A protein surface that mixes lysine and arginine with exposed hydrophobic side chains poses a double problem: a binder must cover the nonpolar groups without stranding the charges beside them. Here the target was the protein component of ribonuclease P from Flavobacteriaceae, and the binder was a nanobody. All structures and effects were computed, and none was measured by experiment.

Target sequence: MKNRFNKTEKLKSKTLIASLFSEGQSVSAYPLRLVYLKIPLSERSQLKVGVSVPKRHFKKAVDRNHIKRLLREGYRLNKVAYFNNIETSYAFMILYIGKKGTTFDEIHTKTQRLFEAFLKKTAP

Starting nanobody: QVQLQESGGGLVQAGGSLRLSCAASGSLDDSDYAGWYRQAPGKQREFVAISWEGSIYYAGSVKGRFTISRDNAKNTVYLQMNSLEPEDTAVYYCNVATPFGSYWGQGTQVTVSA

Numbering ran sequentially along each chain, without an antibody numbering scheme, and residues belong to the nanobody unless marked as the target's. Each mutant was built from, and compared with, the best design so far. The starting design could not be placed reliably on the target.

S55F and Y57E in CDR2, together with N95I in CDR3, were computed to be unfavorable. The binding mode remained undefined, so neither the added hydrophobic groups nor the new charge could be blamed.

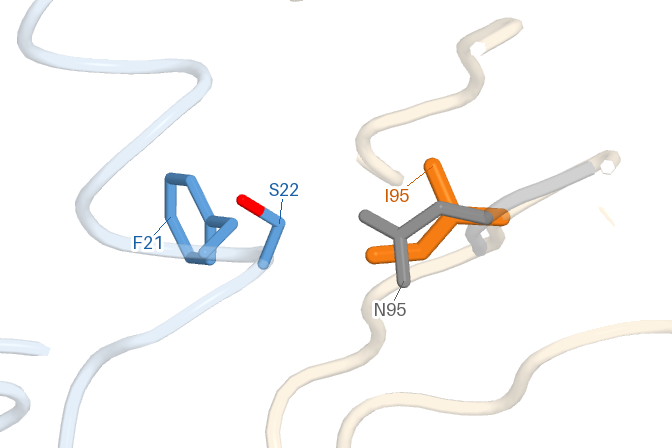
N95I near target F21 and S22, with the old side chain gray, the new one orange and target residues blue, as in all close-ups. Each close-up shows one of several predicted models, with close polar atoms joined by dashes; a bond that most other predictions lack is treated as absent in the text.

S102A in CDR3 was expected to hurt. It removed a hydroxyl, but without a dependable model of either complex, no lost interaction could be identified.

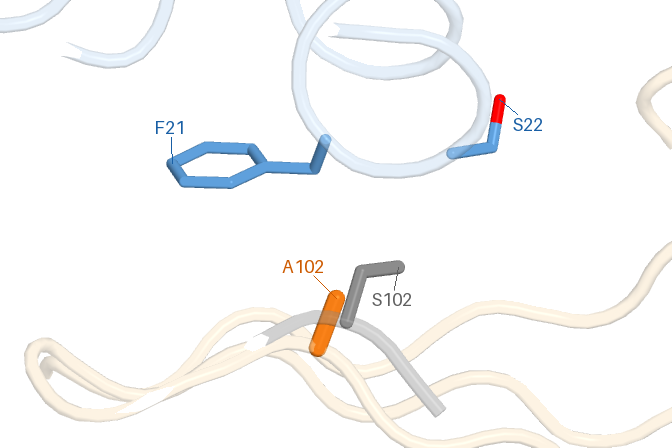
S102A near target F21 and S22.

In CDR1, Y33N was computed to be unfavorable. A small amide took the place of an aromatic ring, and the nanobody still had no settled position.

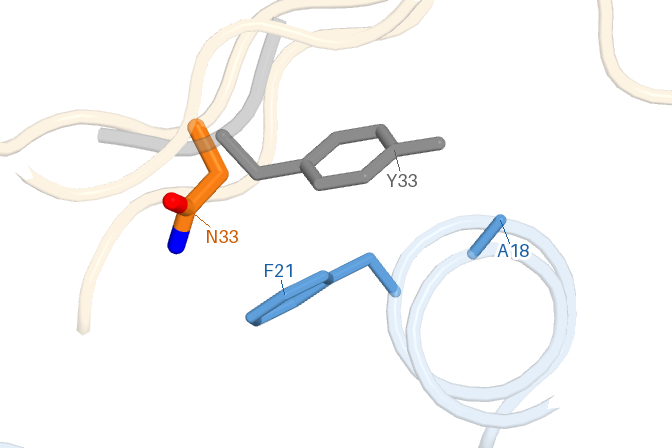
Y33N near target A18 and F21.

Y33K was also expected to hurt, again without a defined binding mode. Since both an amide and a flexible cation fared worse than tyrosine, the ring may have mattered.

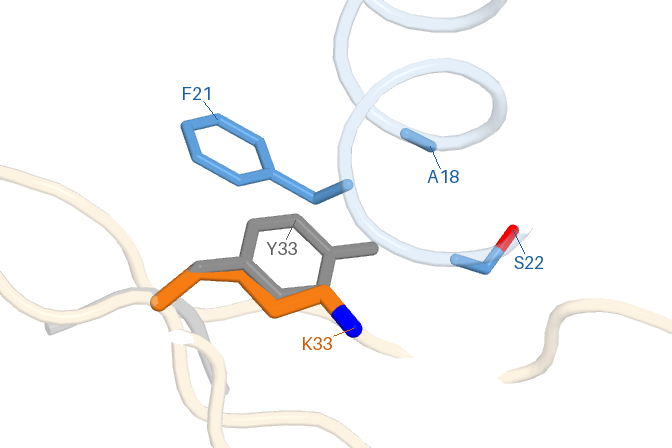
Y33K near target A18, F21 and S22.

W52F in CDR2 was computed to be roughly neutral and was not retained. With neither version reliably placed, this said little about which ring suited the site.

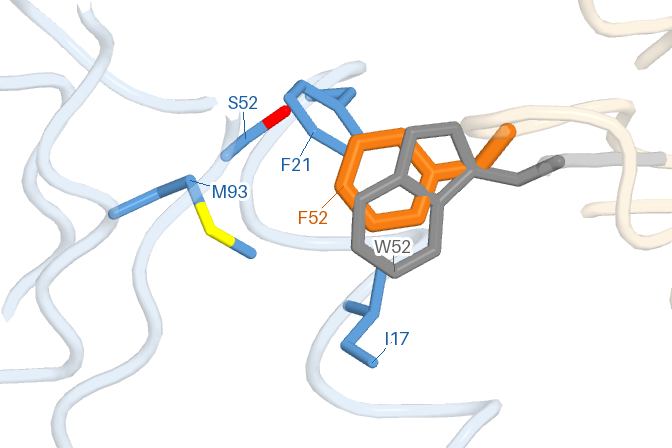
W52F near target I17, F21, S52 and M93.

P99Y in CDR3 was computed to be favorable and became the best design so far. A defined complex now emerged. Y99 lay against target S52, V53, P54, L95 and I97, hydrogen-bonding to the S52 side chain and the V53 backbone, while its own backbone hydrogen-bonded to target R33. Tyrosine plausibly suited this patch by offering a ring for the nonpolar residues and a hydroxyl for the polar groups among them.

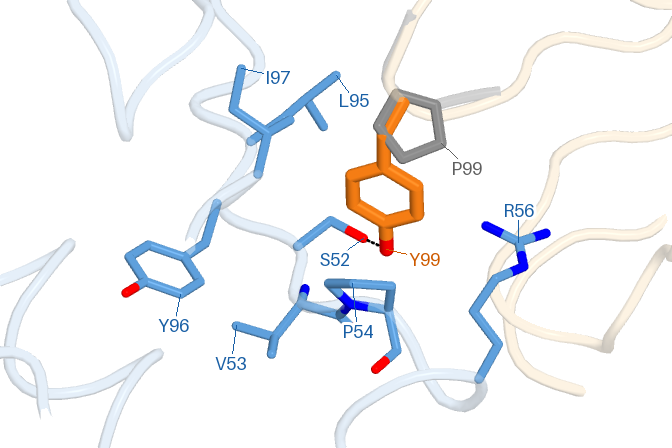
P99Y near target S52, V53, P54, R56, L95, Y96 and I97.

The conservative CDR2 replacement I56L was expected to hurt. Neither side chain made lasting contact with the target, and framework F47 gained a contact with target A18, so the contacts did not explain the decline.

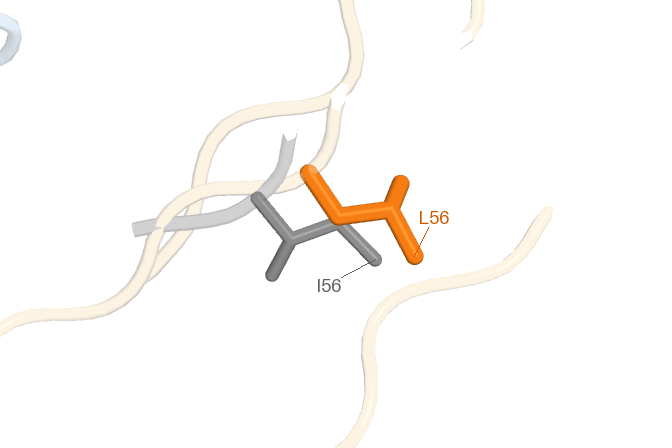
I56L, with no target residue close enough to be drawn.

Combining S31W and Y33V in CDR1 with G101R in CDR3 was computed to be strongly unfavorable, and the complex lost its definition. S31 had touched target P54 and K55 and hydrogen-bonded to the K55 backbone, Y33 had covered target A18 and F21, and G101 had grazed target R33. Crowding, loss of the tyrosine ring or repulsion between arginines could each have contributed.

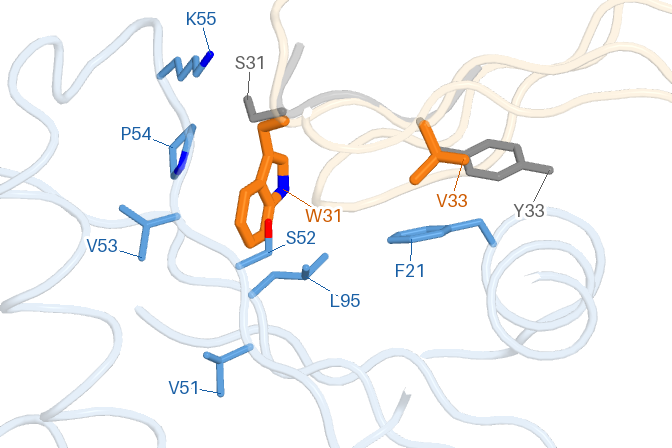
S31W and Y33V near target F21, V51 to K55 and L95, with the mutant laid onto the earlier design's pose.

G101P was expected to hurt. The glancing contact with target R33 disappeared. F100 gained contacts with target F21 and V35, and F47 moved from target T15 to A18, but Y33 left target A18 and framework Y37 lost its hydrogen bond to target S22. Proline restricts the backbone and apparently shifted the surrounding interface.

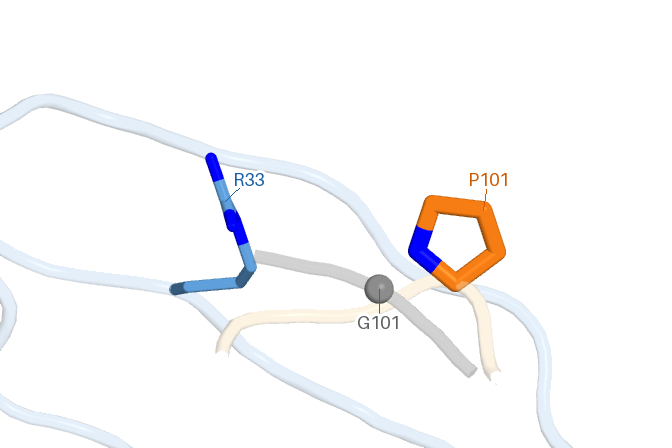
G101P near target R33.

S27N and D32T in CDR1, with T98I in CDR3, were computed to be highly unfavorable and left no reliable binding mode. The S27 backbone had hydrogen-bonded to target R56 and D32 had formed a salt bridge with it, whereas T98 had made no persistent contact. Loss of the carboxylate was a plausible cause, although it was not isolated.

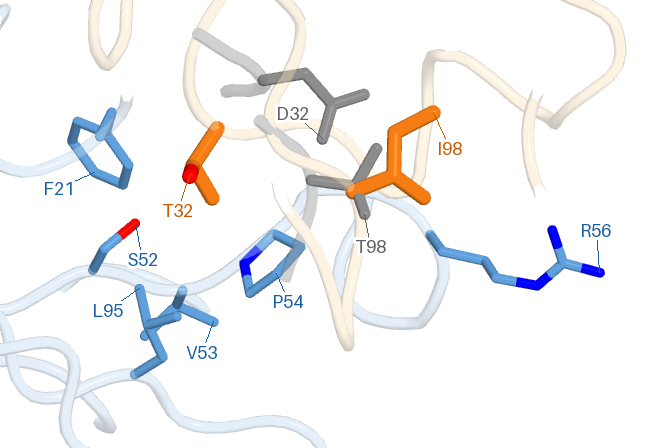
D32T and T98I near target F21, S52, V53, P54, R56 and L95.

S55G alone was expected to hurt substantially, and the nanobody could no longer be placed with confidence. S55 had only brushed target K14, a contact too slight to explain so large an effect.

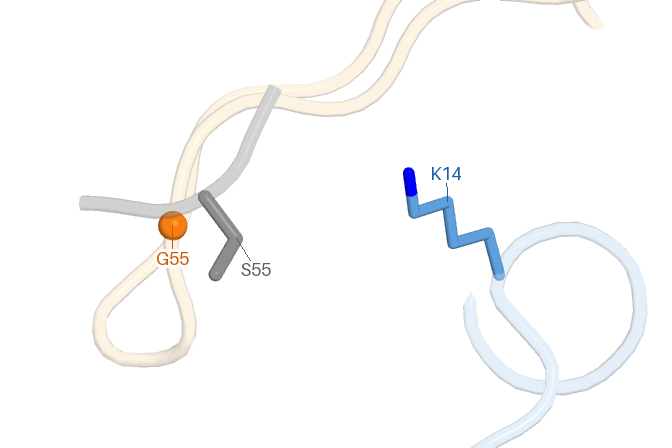
S55G near target K14.

W52Y was computed to be strongly unfavorable, again leaving the complex undefined. W52 had rested on the hydrophobic group formed by target I17, F21 and M93. Tyrosine probably covered it less well and brought a hydroxyl into nonpolar surroundings. The neutral result for phenylalanine had come from a design without a defined interface and was not directly comparable.

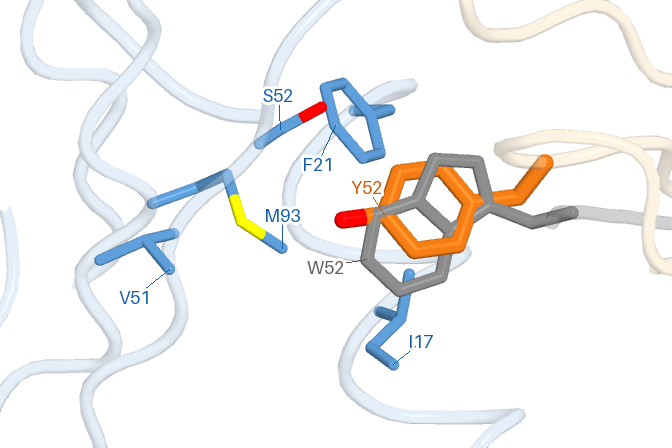
W52Y near target I17, F21, V51, S52 and M93.

Together, S55G, Y57E and G101P were computed to be strongly favorable, and all were carried into the new best design so far. G55 and P101 made no lasting target contact, while E57 lay against target K14 as Y57 had. F47 also reached target K14. D29 exchanged a hydrogen bond to the target R56 backbone for contact with target K55 and a salt bridge to target K59, and Y33 and A97 lost contact with target A18 and F21, respectively.

Glutamate may have complemented the charge of target K14, although no salt bridge to it was seen. S55G and G101P had each hurt alone, and Y57E had appeared only in an unfavorable combination, so the gain could be assigned only to the set.

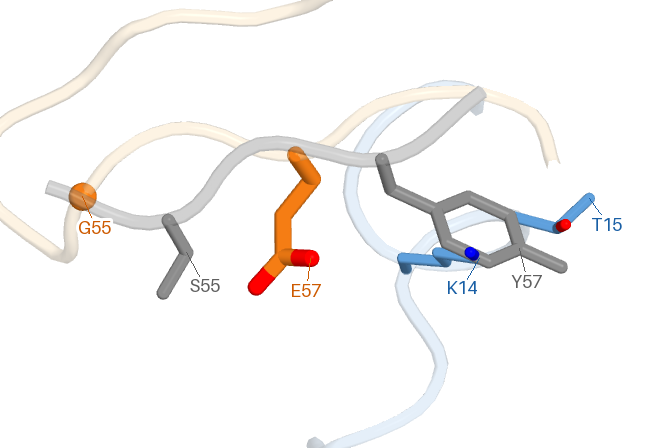
Y57E and S55G near target K14 and T15.

E53D in CDR2, with Y99P and F100L in CDR3, was expected to hurt severely. E53 had formed salt bridges with target R64 and K68 and a hydrogen bond with target S52; of these partners, the shorter aspartate kept only K68. Y99 had touched target R56 and I97, but proline touched only target R33. F100 had covered target F21, V35 and L95, whereas leucine reached only V35. Both positions lost their backbone hydrogen bonds to target R33. D29 also lost target K55 and K59, and S31 lost its bond to the target K55 backbone. Every replacement reduced contact, and their shares could not be separated.

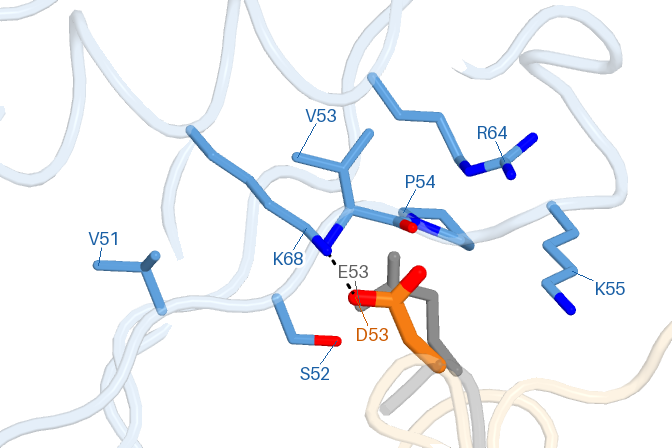
E53D near target V51 to K55, R64 and K68.

Y99G was computed to be unfavorable. Glycine gave up the contacts with target R56 and I97 and merely grazed target R33, to which neither its backbone nor that of F100 remained hydrogen-bonded. D29 again lost target K55 and K59. Because glycine has the backbone NH that proline lacks and still fell short, the tyrosine side chain itself probably helped position the loop.

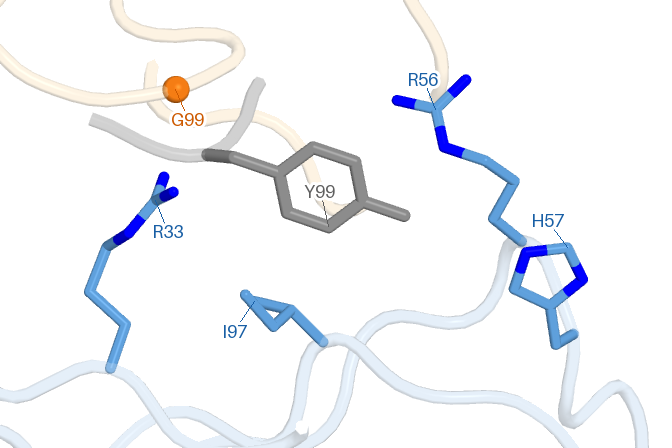
Y99G near target R33, R56, H57 and I97.

For P101V, the computed effect was strongly unfavorable, and no dependable complex remained. P101 had made no steady target contact, which suggested an indirect role in shaping CDR3 in this background.

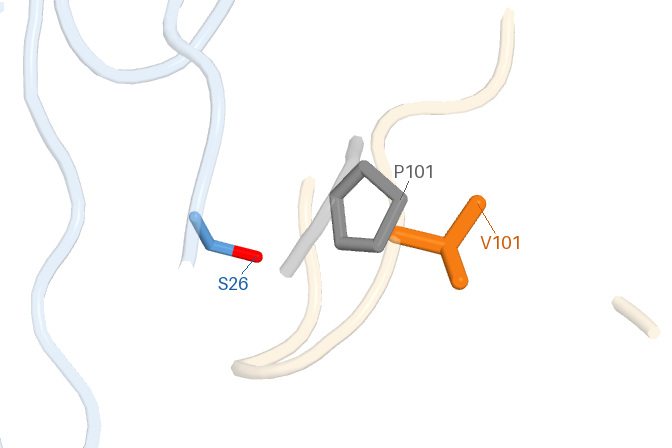
P101V near target S26.

Y33R was expected to hurt greatly. Arginine still touched target F21, as tyrosine had, and E53 gained close contact with target R64. However, D29 lost target K55 and K59, and S31 lost its hydrogen bond to the target K55 backbone. As with asparagine and lysine, a polar side chain was probably a poor substitute for a ring beside target F21.

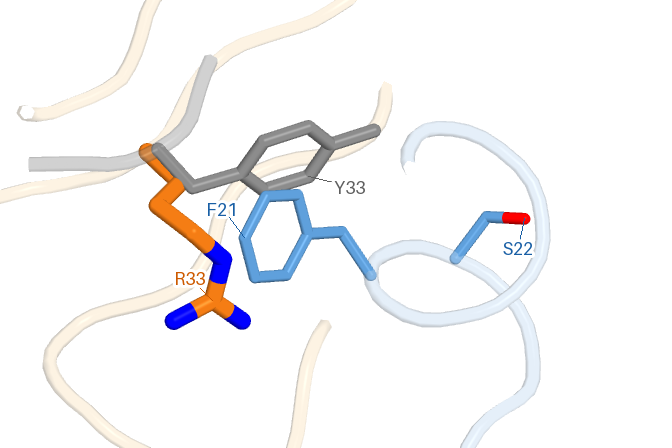
Y33R near target F21 and S22.

D30W in CDR1 was computed to be favorable and was retained. D30 had made no lasting contact, whereas tryptophan lay against target R56, an arrangement in which an indole can offer both nonpolar surface and cation–π attraction. D29 left target K55 and K59 for a salt bridge with target R56, D32 met target P54, and E53 gained close contact with target R64. S31 lost its bond to the target K55 backbone. The same D29 and S31 losses had accompanied unfavorable mutants, so those contacts were apparently replaceable.

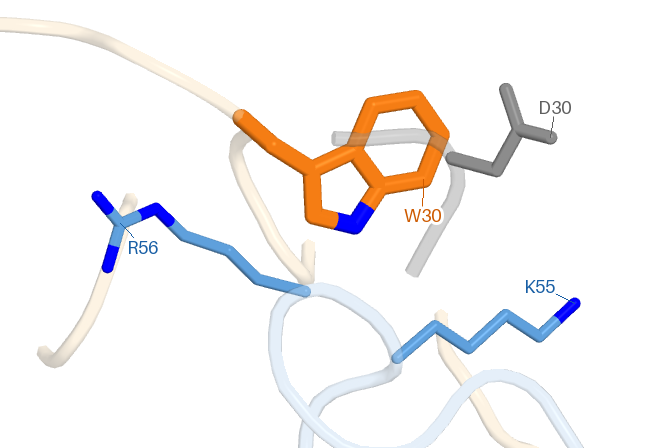
D30W near target K55 and R56, with the old binder laid onto the new pose.

The best design overall carried D30W, S55G, Y57E, P99Y and G101P. It was computed to be far more favorable than the start, with a confidently predicted interface.

Final nanobody: QVQLQESGGGLVQAGGSLRLSCAASGSLDWSDYAGWYRQAPGKQREFVAISWEGGIEYAGSVKGRFTISRDNAKNTVYLQMNSLEPEDTAVYYCNVATYFPSYWGQGTQVTVSA

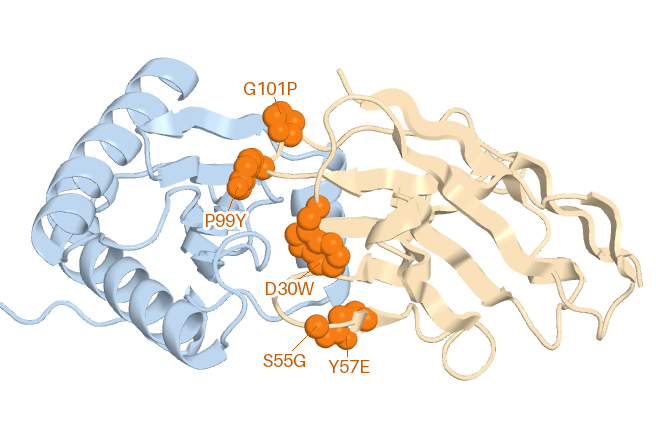
The final complex, with the target pale blue, the binder pale orange and side chains that differ from the start as orange spheres.

The predictions favored aromatic side chains over the target's hydrophobic surface: W52 on target I17, F21 and M93, Y33 on target F21, and Y99 beside target P54 and I97. F100, never replaced alone, covered target F21, V35 and L95, and the backbones of Y99 and F100 hydrogen-bonded to target R33. Framework Y37 and F47 lay along the target helix spanning K14 to S22.

At the basic residues, the models favored acidic or aromatic partners: E53 was long enough to bridge target R64 and K68, D29 and W30 shared target R56, and E57 lay beside target K14. G55 and P101 were favored only in combination with E57. The predictions argued against asparagine or a cation at position 33, tyrosine at 52, glycine or proline at 99, and valine at 101. They also cautioned against assuming that residues without target contacts, such as I56, could be changed freely.